Client: What is the target, and where is its site?

Consultant: It is an exonuclease domain-containing protein from Bacillota, possibly just one domain of it. The site combines a beta strand, an acidic loop and nearby helices.

Client: Here is the target: MNYVALDFETANHSRSSICSVGIAVVEDGNVVERGSWLVRPPGLNFHPFFTRIHGIRAEDVMDEPDFKELWASVLKDYLIGKTVLAHNASFDINVLRYTL

And the starting nanobody: QVQLVETGGGLVQTGGSLRLSCKASGRTDGLRLAGWFRQAPGKERDFVAKIYLKSGITTYADSVKGRFTISRDNASNMVYLLMNNLKPEDTAVYYCAAAPYSYINENGRLVYDYWGQGTQVTVSS

This is the structural model for those sequences.
Amino acid sequence: MNYVALDFETANHSRSSICSVGIAVVEDGNVVERGSWLVRPPGLNFHPFFTRIHGIRAEDVMDEPDFKELWASVLKDYLIGKTVLAHNASFDINVLRYTL
Amino acid sequence: QVQLVETGGGLVQTGGSLRLSCKASGRTDGLRLAGWFRQAPGKERDFVAKIYLKSGITTYADSVKGRFTISRDNASNMVYLLMNNLKPEDTAVYYCAAAPYSYINENGRLVYDYWGQGTQVTVSS
């Protein structure tokens, strides 16, 4: 079974505050790639609770692209035309459908 | 489509200094991260230092902290490594690396898209 699994980390309680996008690319039941990109969330607004969970701070991502730029430059090539599974419920997969 | 060329390597005595330079050419406007790595004969390539090109935030390996300084000149597309108080164990081929995005692999390491050919640094006793 071929699919791409997504895992998001957020900077604060807002669903738009993505600061990391993880992927696992699965081909014929095997993970053939696993990794993540750092993302600059709106306003660089990090709540300490979330940083305690994932270790990402504003200084780690201040030079990074925002989600829109990362999507256009990198992520769409992993996801368009693929079966996509979202493991972490902090991101609404319907947002991708409406944006595309 | 980015080329990196290191210069400034050479032979130096223990306690001496060198400054390595890395010139980036081609489509450089998207680069966000640059770093230096080194590889001694028979050993794995080791992280030395990195710099975020826009903010200037730096990170160093413990073995070089306080002795080495990474810097950049964005106007000239240059990245530098100033190496002070050099030791024989600093002997290695030094590589410049750069990336447009901070991609972290499953081992927790940043993956760099572009690499130079390397420059030899030899520190004699």

Consultant: Numbering runs sequentially along each chain, not by an antibody scheme. All structures and outcomes here are computed, not measured. Each mutant alters the current lead, initially this nanobody, and is dropped unless I say otherwise.

Client: Might leucine in place of Arg32, with tyrosine in place of Ile104, bind more poorly?

Consultant: Yes, far poorer binding is expected. No reliable pose emerges. Arg32 in CDR1 normally forms a salt bridge with the target's Glu69 and hydrogen-bonds to its Asp63 backbone. Leucine's side chain can do neither, though either replacement could be responsible.

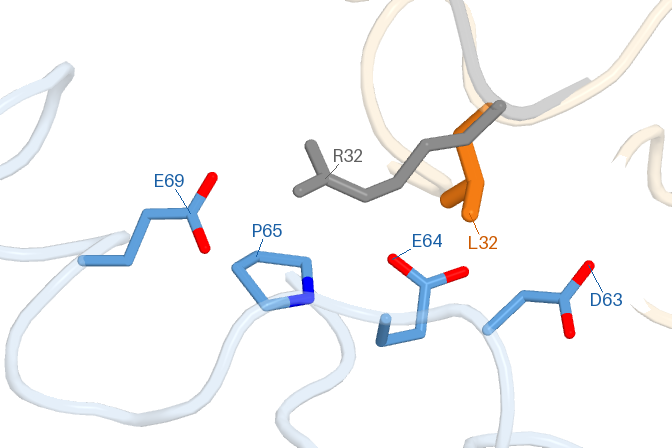
Leucine (orange) in place of Arg32 (gray), overlaid on the earlier pose, with target Asp63, Pro65 and Glu69 (blue). Dashes in these pictures mark polar contacts in a single prediction; only those that persist from model to model count as bonds in the text.

Client: Characterise glycine in place of Ser55.

Consultant: Predicted binding is impaired. This CDR2 serine rests on the target's Met62 and hydrogen-bonds to Asp63 through both side chain and backbone. Glycine keeps only the backbone bond, and neighbouring Lys54 loses its own. A salt bridge gained between binder Glu106 and target Arg34 apparently cannot compensate.

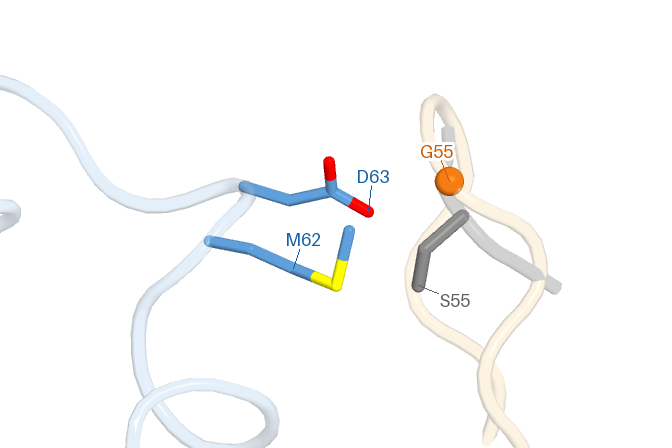
Glycine in place of Ser55, with target Met62 and Asp63.

Client: Do phenylalanine in place of Ser102 and leucine in place of Ile104 hold the target more firmly?

Consultant: No, much less firmly, the prediction says. These CDR3 residues normally pair backbones with the target's Leu38 and Ser36, and Ser102 also hydrogen-bonds to Glu64. The mutant finds no convincing placement. A ring may crowd the serine's polar niche, but the replacements are not separated.

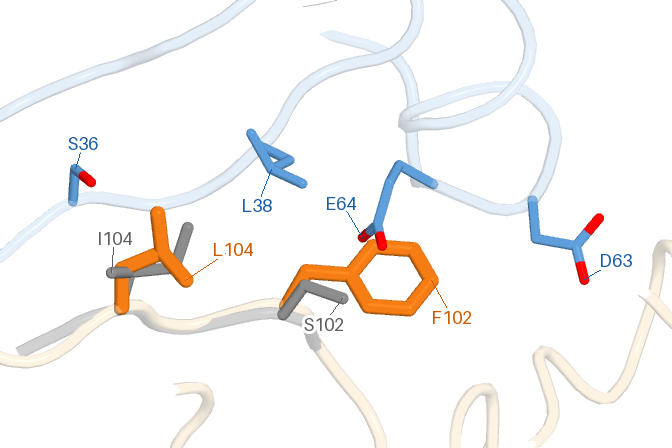
Phenylalanine in place of Ser102 and leucine in place of Ile104, overlaid on the earlier pose, with target Ser36, Leu38 and Glu64.

Client: Might alanine in place of Ser55, with leucine in place of Tyr103, weaken binding?

Consultant: Yes, severely in the model. The pose becomes uncertain. Tyr103 ordinarily lies across the target's Gly35, Ser36 and Trp37 and hydrogen-bonds to Glu33. The mutant gives up that flat ring and the serine hydroxyl together, so either could matter.

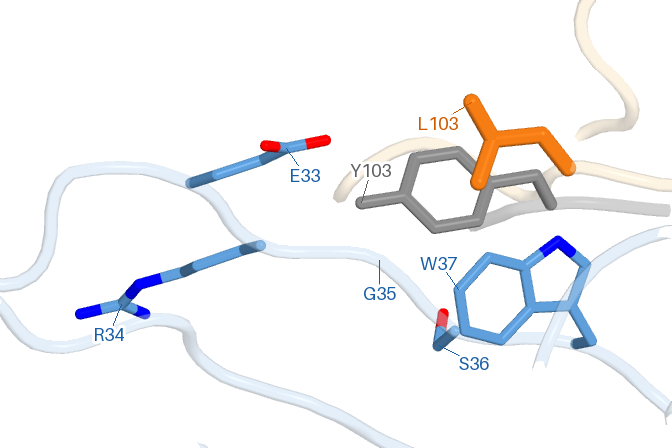
Leucine in place of Tyr103, with target Glu33, Gly35, Ser36 and Trp37.

Client: How about asparagine in place of Ile57 and phenylalanine in place of Tyr101?

Consultant: Predicted binding is essentially unchanged. Asparagine only grazes the target's Glu59, whereas isoleucine packs against it and Met62. Phenylalanine loses the hydrogen bond to target Ser73 but still covers Pro65, Leu70 and Val74, suggesting that the ring matters most on this hydrophobic patch.

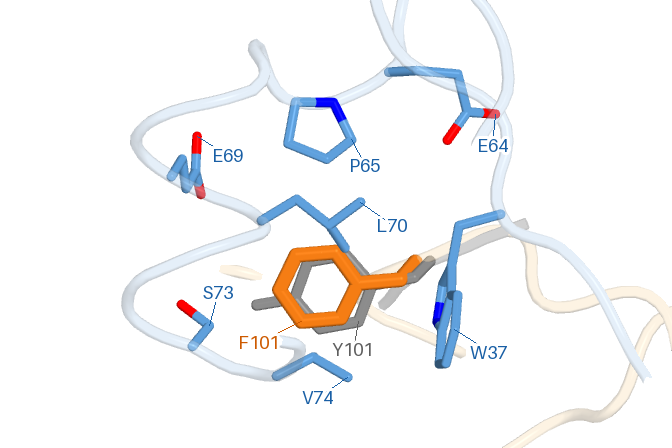
Phenylalanine in place of Tyr101, with target Pro65, Leu70, Ser73 and Val74.

Client: I'm curious whether phenylalanine in place of Ile104, with arginine in place of Glu106, gives a firmer grip.

Consultant: Yes, a firmer one is predicted, and this becomes the current lead. Both positions keep their backbone bonds, to the target's Ser36 and Arg34, and their packing on Leu38 and Arg34. Binder Tyr101 trades its Ser73 bond for contact with Trp37. These shifts don't clearly explain the gain.

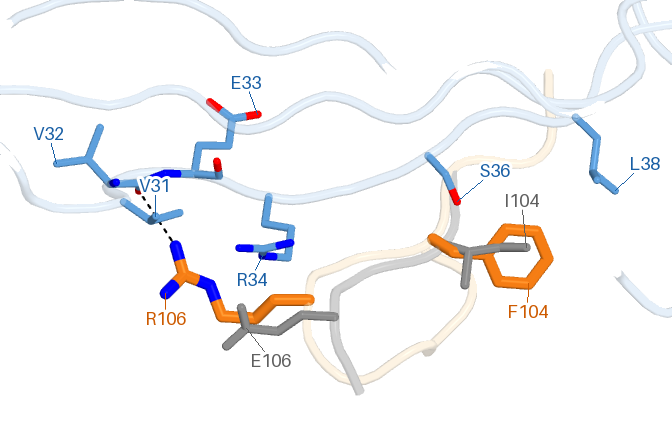
Phenylalanine in place of Ile104 and arginine in place of Glu106, with target Arg34, Ser36 and Leu38.

Client: Should proline in place of Leu53, with histidine in place of Asn105, bind more poorly?

Consultant: Yes, it should bind far more poorly. Position 53 loses a glancing contact with the target's Asp63, while 105 still skims Arg34 and Gly35. That explains little, although proline might distort CDR2.

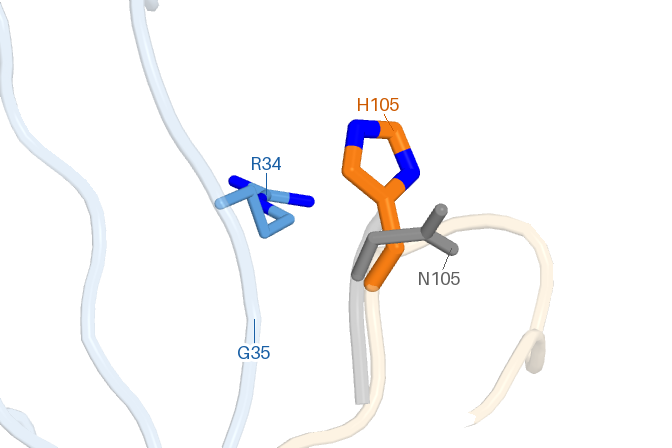
Histidine in place of Asn105, with target Arg34 and Gly35.

Client: Characterise tyrosine in place of Phe104.

Consultant: Impaired binding is expected. Tyrosine retains the bond to the target's Ser36 and the packing on Leu38, but binder Tyr101 loses contact with Leu70. The cost may be indirect, through how CDR3 sits in this lead.

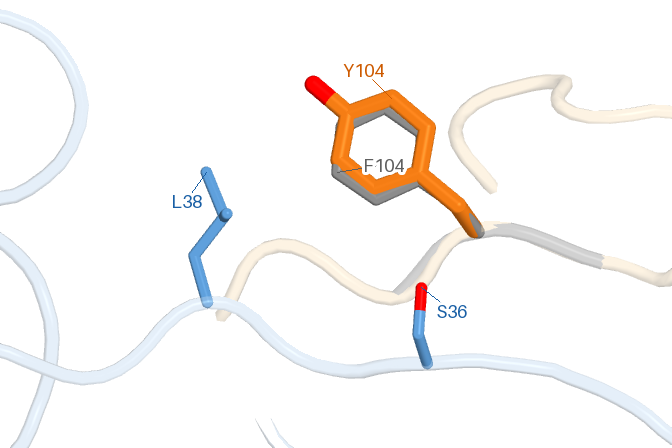
Tyrosine in place of Phe104, with target Ser36 and Leu38.

Client: Does glutamate in place of Arg106 hold the target more firmly?

Consultant: No, the computed hold is much weaker. Arginine pairs backbones with the target's Arg34 and packs against it; glutamate makes no lasting contact. This reversal shows that arginine matters alongside Phe104. Repulsion from target Glu33 might contribute, though glutamate does reach the strand in the starting design.

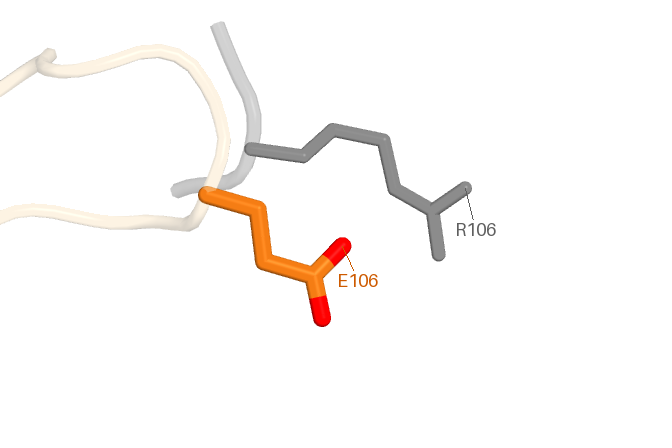
Glutamate in place of Arg106, with the previous binder overlaid on the new pose and no target residue near enough to draw.

Client: Might valine in place of Phe104, with isoleucine in place of Arg106, weaken binding?

Consultant: Yes, a large loss is predicted. Both backbone bonds survive, and isoleucine still packs on the target's Arg34, but valine no longer packs on Leu38. Backbone pairing alone seems insufficient, whichever side chain is missed more.

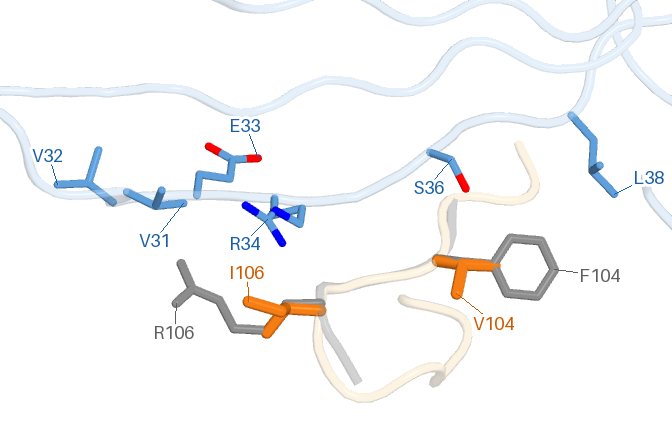
Valine in place of Phe104 and isoleucine in place of Arg106, with target Arg34, Ser36 and Leu38.

Client: What is the outcome of phenylalanine in place of Ile57?

Consultant: Modelled binding is severely impaired. Isoleucine fits against the target's Glu59 and Met62, whereas phenylalanine yields no trustworthy pose. Since asparagine is tolerated in an earlier pair, the rigid ring's bulk is the likely problem.

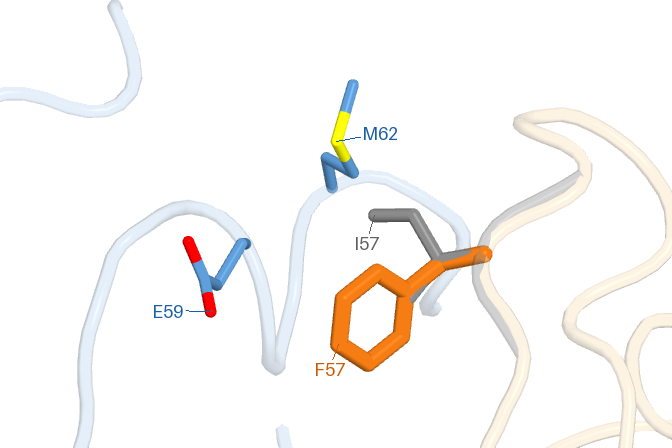
Phenylalanine in place of Ile57, overlaid on the earlier pose, with target Glu59 and Met62.

Client: Is binding firmer with aspartate in place of Arg32 and phenylalanine in place of Tyr103?

Consultant: No, it should be far weaker. The model cannot place this mutant reliably. Aspartate would bring negative charge toward the target's Asp63, Glu64 and Glu69, probably causing repulsion, while phenylalanine cannot hydrogen-bond to Glu33. This pair alone cannot apportion the loss.

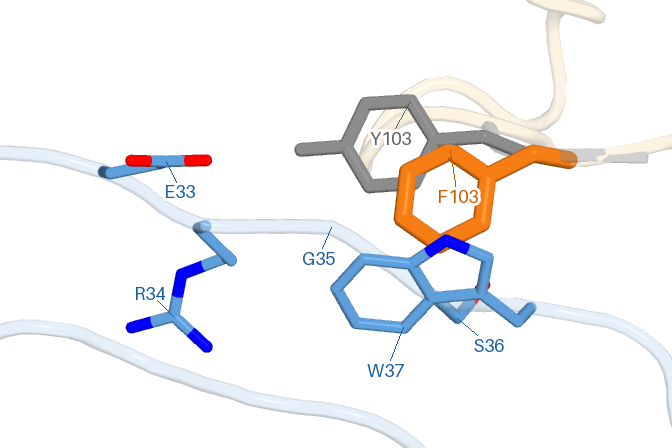
Phenylalanine in place of Tyr103, overlaid on the earlier pose, with target Glu33, Gly35, Ser36 and Trp37.

Client: Might tyrosine in place of Arg32, with glutamine in place of Tyr101, bind more poorly?

Consultant: Yes, much poorer binding is expected. Again no pose is dependable. The mutant removes both the charge facing the target's Glu69 and the ring covering Trp37, Pro65, Leu70 and Val74; either loss could suffice.

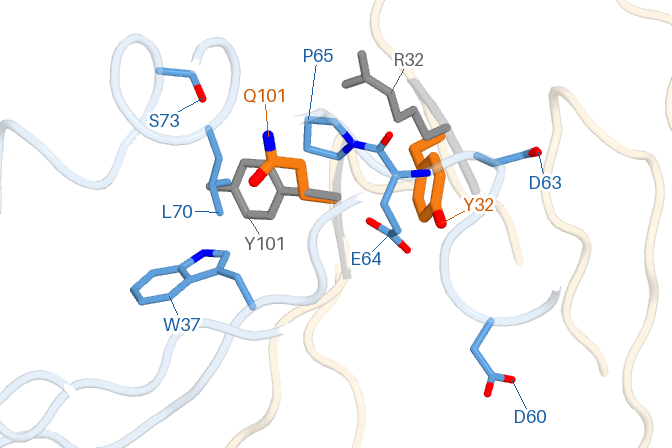
Tyrosine in place of Arg32 and glutamine in place of Tyr101, overlaid on the earlier pose, with target Trp37, Asp63, Pro65 and Leu70.

Client: Characterise glycine in place of Tyr52.

Consultant: Predicted binding improves, making this the current lead. Tyrosine packs on the target's Asp63 and hydrogen-bonds to Glu64, while glycine merely brushes Asp63. Binder Arg32 now packs on Asp63, despite nearing the like-charged target Arg40. Removing the ring may let the loops settle more closely.

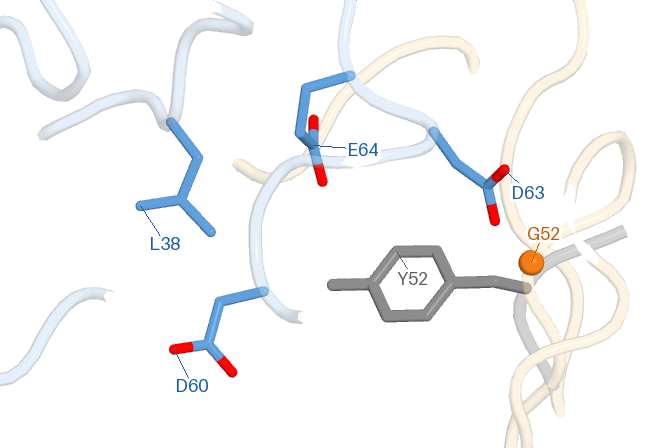
Glycine in place of Tyr52, with target Asp63 and Glu64.

Client: Would glycine in place of Ser55, with tyrosine in place of Ser102, tighten the hold?

Consultant: No, it is predicted to loosen greatly. No credible pose remains. The serines' side chains normally hydrogen-bond to the target's Asp63 and Glu64. Glycine at 55 is already costly alone, and tyrosine at 102 may add crowding.

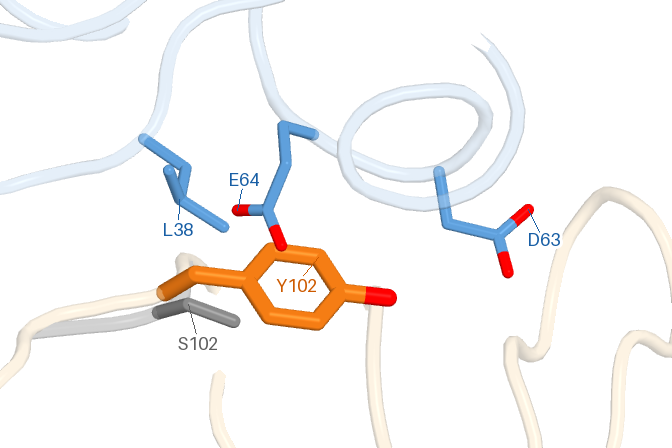
Tyrosine in place of Ser102, overlaid on the earlier pose, with target Leu38 and Glu64.

Client: Might histidine in place of Leu33, with glutamate in place of Gly52, weaken binding?

Consultant: Yes, the expected loss is large. The original residues only graze the target's Glu64 and Asp63, yet the mutant has no settled pose. Glutamate beside those acids is a plausible cause, though histidine cannot be excluded.

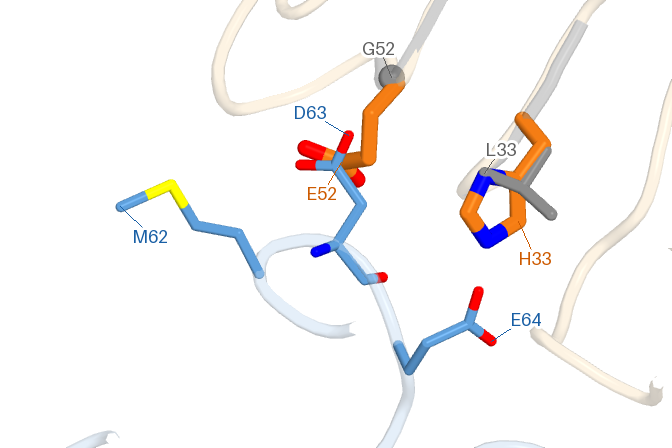
Histidine in place of Leu33 and glutamate in place of Gly52, overlaid on the earlier pose, with target Asp63 and Glu64.

Client: Characterise methionine in place of Ile57 with phenylalanine in place of Tyr103.

Consultant: Binding should be about the same. Flexible methionine preserves packing on the target's Glu59 and Met62. Phenylalanine still covers Gly35 through Trp37 without the Glu33 bond. That hydroxyl seems dispensable, which points toward aspartate at binder position 32 in the earlier pair.

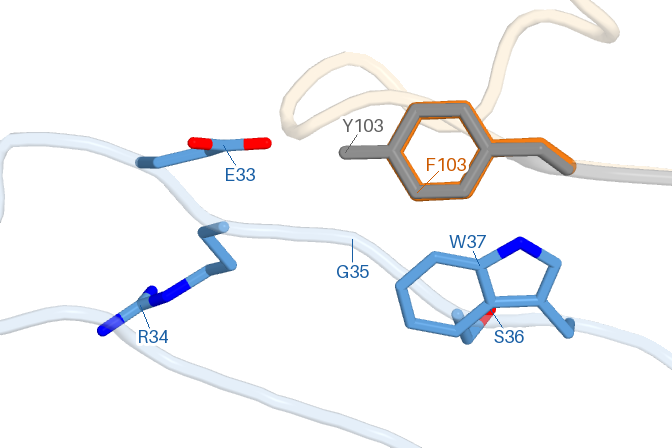
Phenylalanine in place of Tyr103, with target Glu33, Gly35, Ser36 and Trp37.

Client: Do lysine in place of Arg32 and tyrosine in place of Phe104 bind more firmly?

Consultant: No, less firmly by prediction. Lysine keeps the salt bridge to the target's Glu69 but loses the bond to Asp63's backbone and the packing on Glu64. Tyrosine keeps phenylalanine's contacts, yet is unfavorable alone in an earlier lead, so lysine may not be responsible.

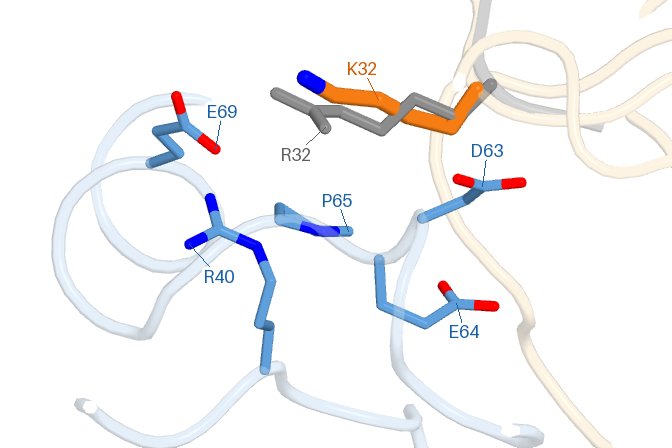
Lysine in place of Arg32, with target Asp63, Glu64, Pro65 and Glu69.

Client: Might glycine in place of Ala99, with tyrosine in place of Phe104, bind more poorly?

Consultant: No, it should bind better, and it becomes the current lead. Neither residue at 99 steadily contacts the target, and 104 keeps its contacts. Binder Tyr103 gains a bond to the target's Arg34 backbone, and Leu33 takes over packing on Glu64 from Arg32. Glycine may let CDR3 adjust, but no mutant isolates it.

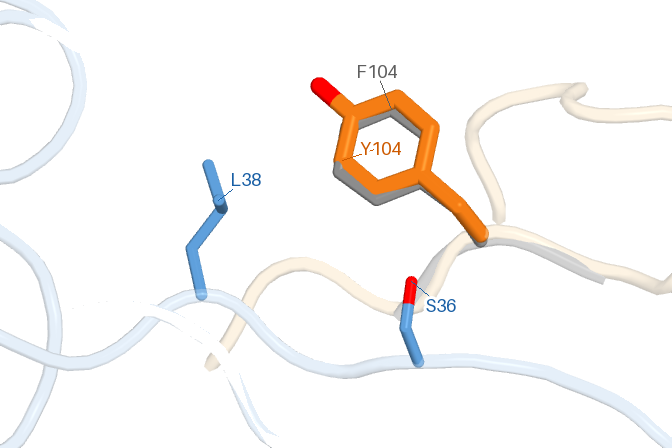
Tyrosine in place of Phe104, with target Ser36 and Leu38.

Client: Which design is best overall?

Consultant: That last one, carrying Gly52, Gly99, Tyr104 and Arg106. It has a confidently modelled interface and far better predicted binding than the start.

Its sequence is: QVQLVETGGGLVQTGGSLRLSCKASGRTDGLRLAGWFRQAPGKERDFVAKIGLKSGITTYADSVKGRFTISRDNASNMVYLLMNNLKPEDTAVYYCAAGPYSYYNRNGRLVYDYWGQGTQVTVSS

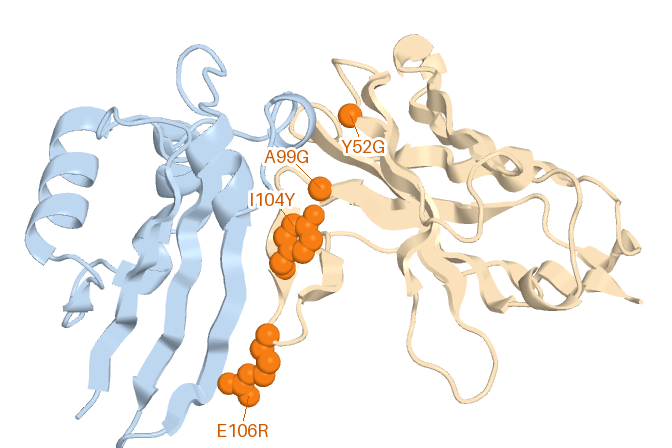
The final complex, target pale blue and binder pale orange, with side chains that differ from the start as orange spheres.

Client: So what does this target want?

Consultant: The predictions favor a CDR3 that pairs backbones with the target's Leu38, Ser36 and Arg34 through binder positions 102, 104 and 106. They favor aromatic rings at 101 for the hydrophobic patch and 103 along the strand, with hydroxyls apparently optional. Position 106 prefers arginine, and 104 a ring against Leu38, with tyrosine appearing in the best design alongside Gly99.

Facing the target's acidic loop, they favor serines at binder positions 55 and 102, glycine at 52, and arginine at 32 reaching Glu69. Position 57 suits isoleucine or methionine.

They disfavor phenylalanine at 57, glycine at 55 and glutamate at 106 beside Phe104. On the weaker evidence of paired replacements, they also argue against acids at 32 or 52, rings at 102, proline at 53, and losing the charge at 32 or the rings at 101 and 103.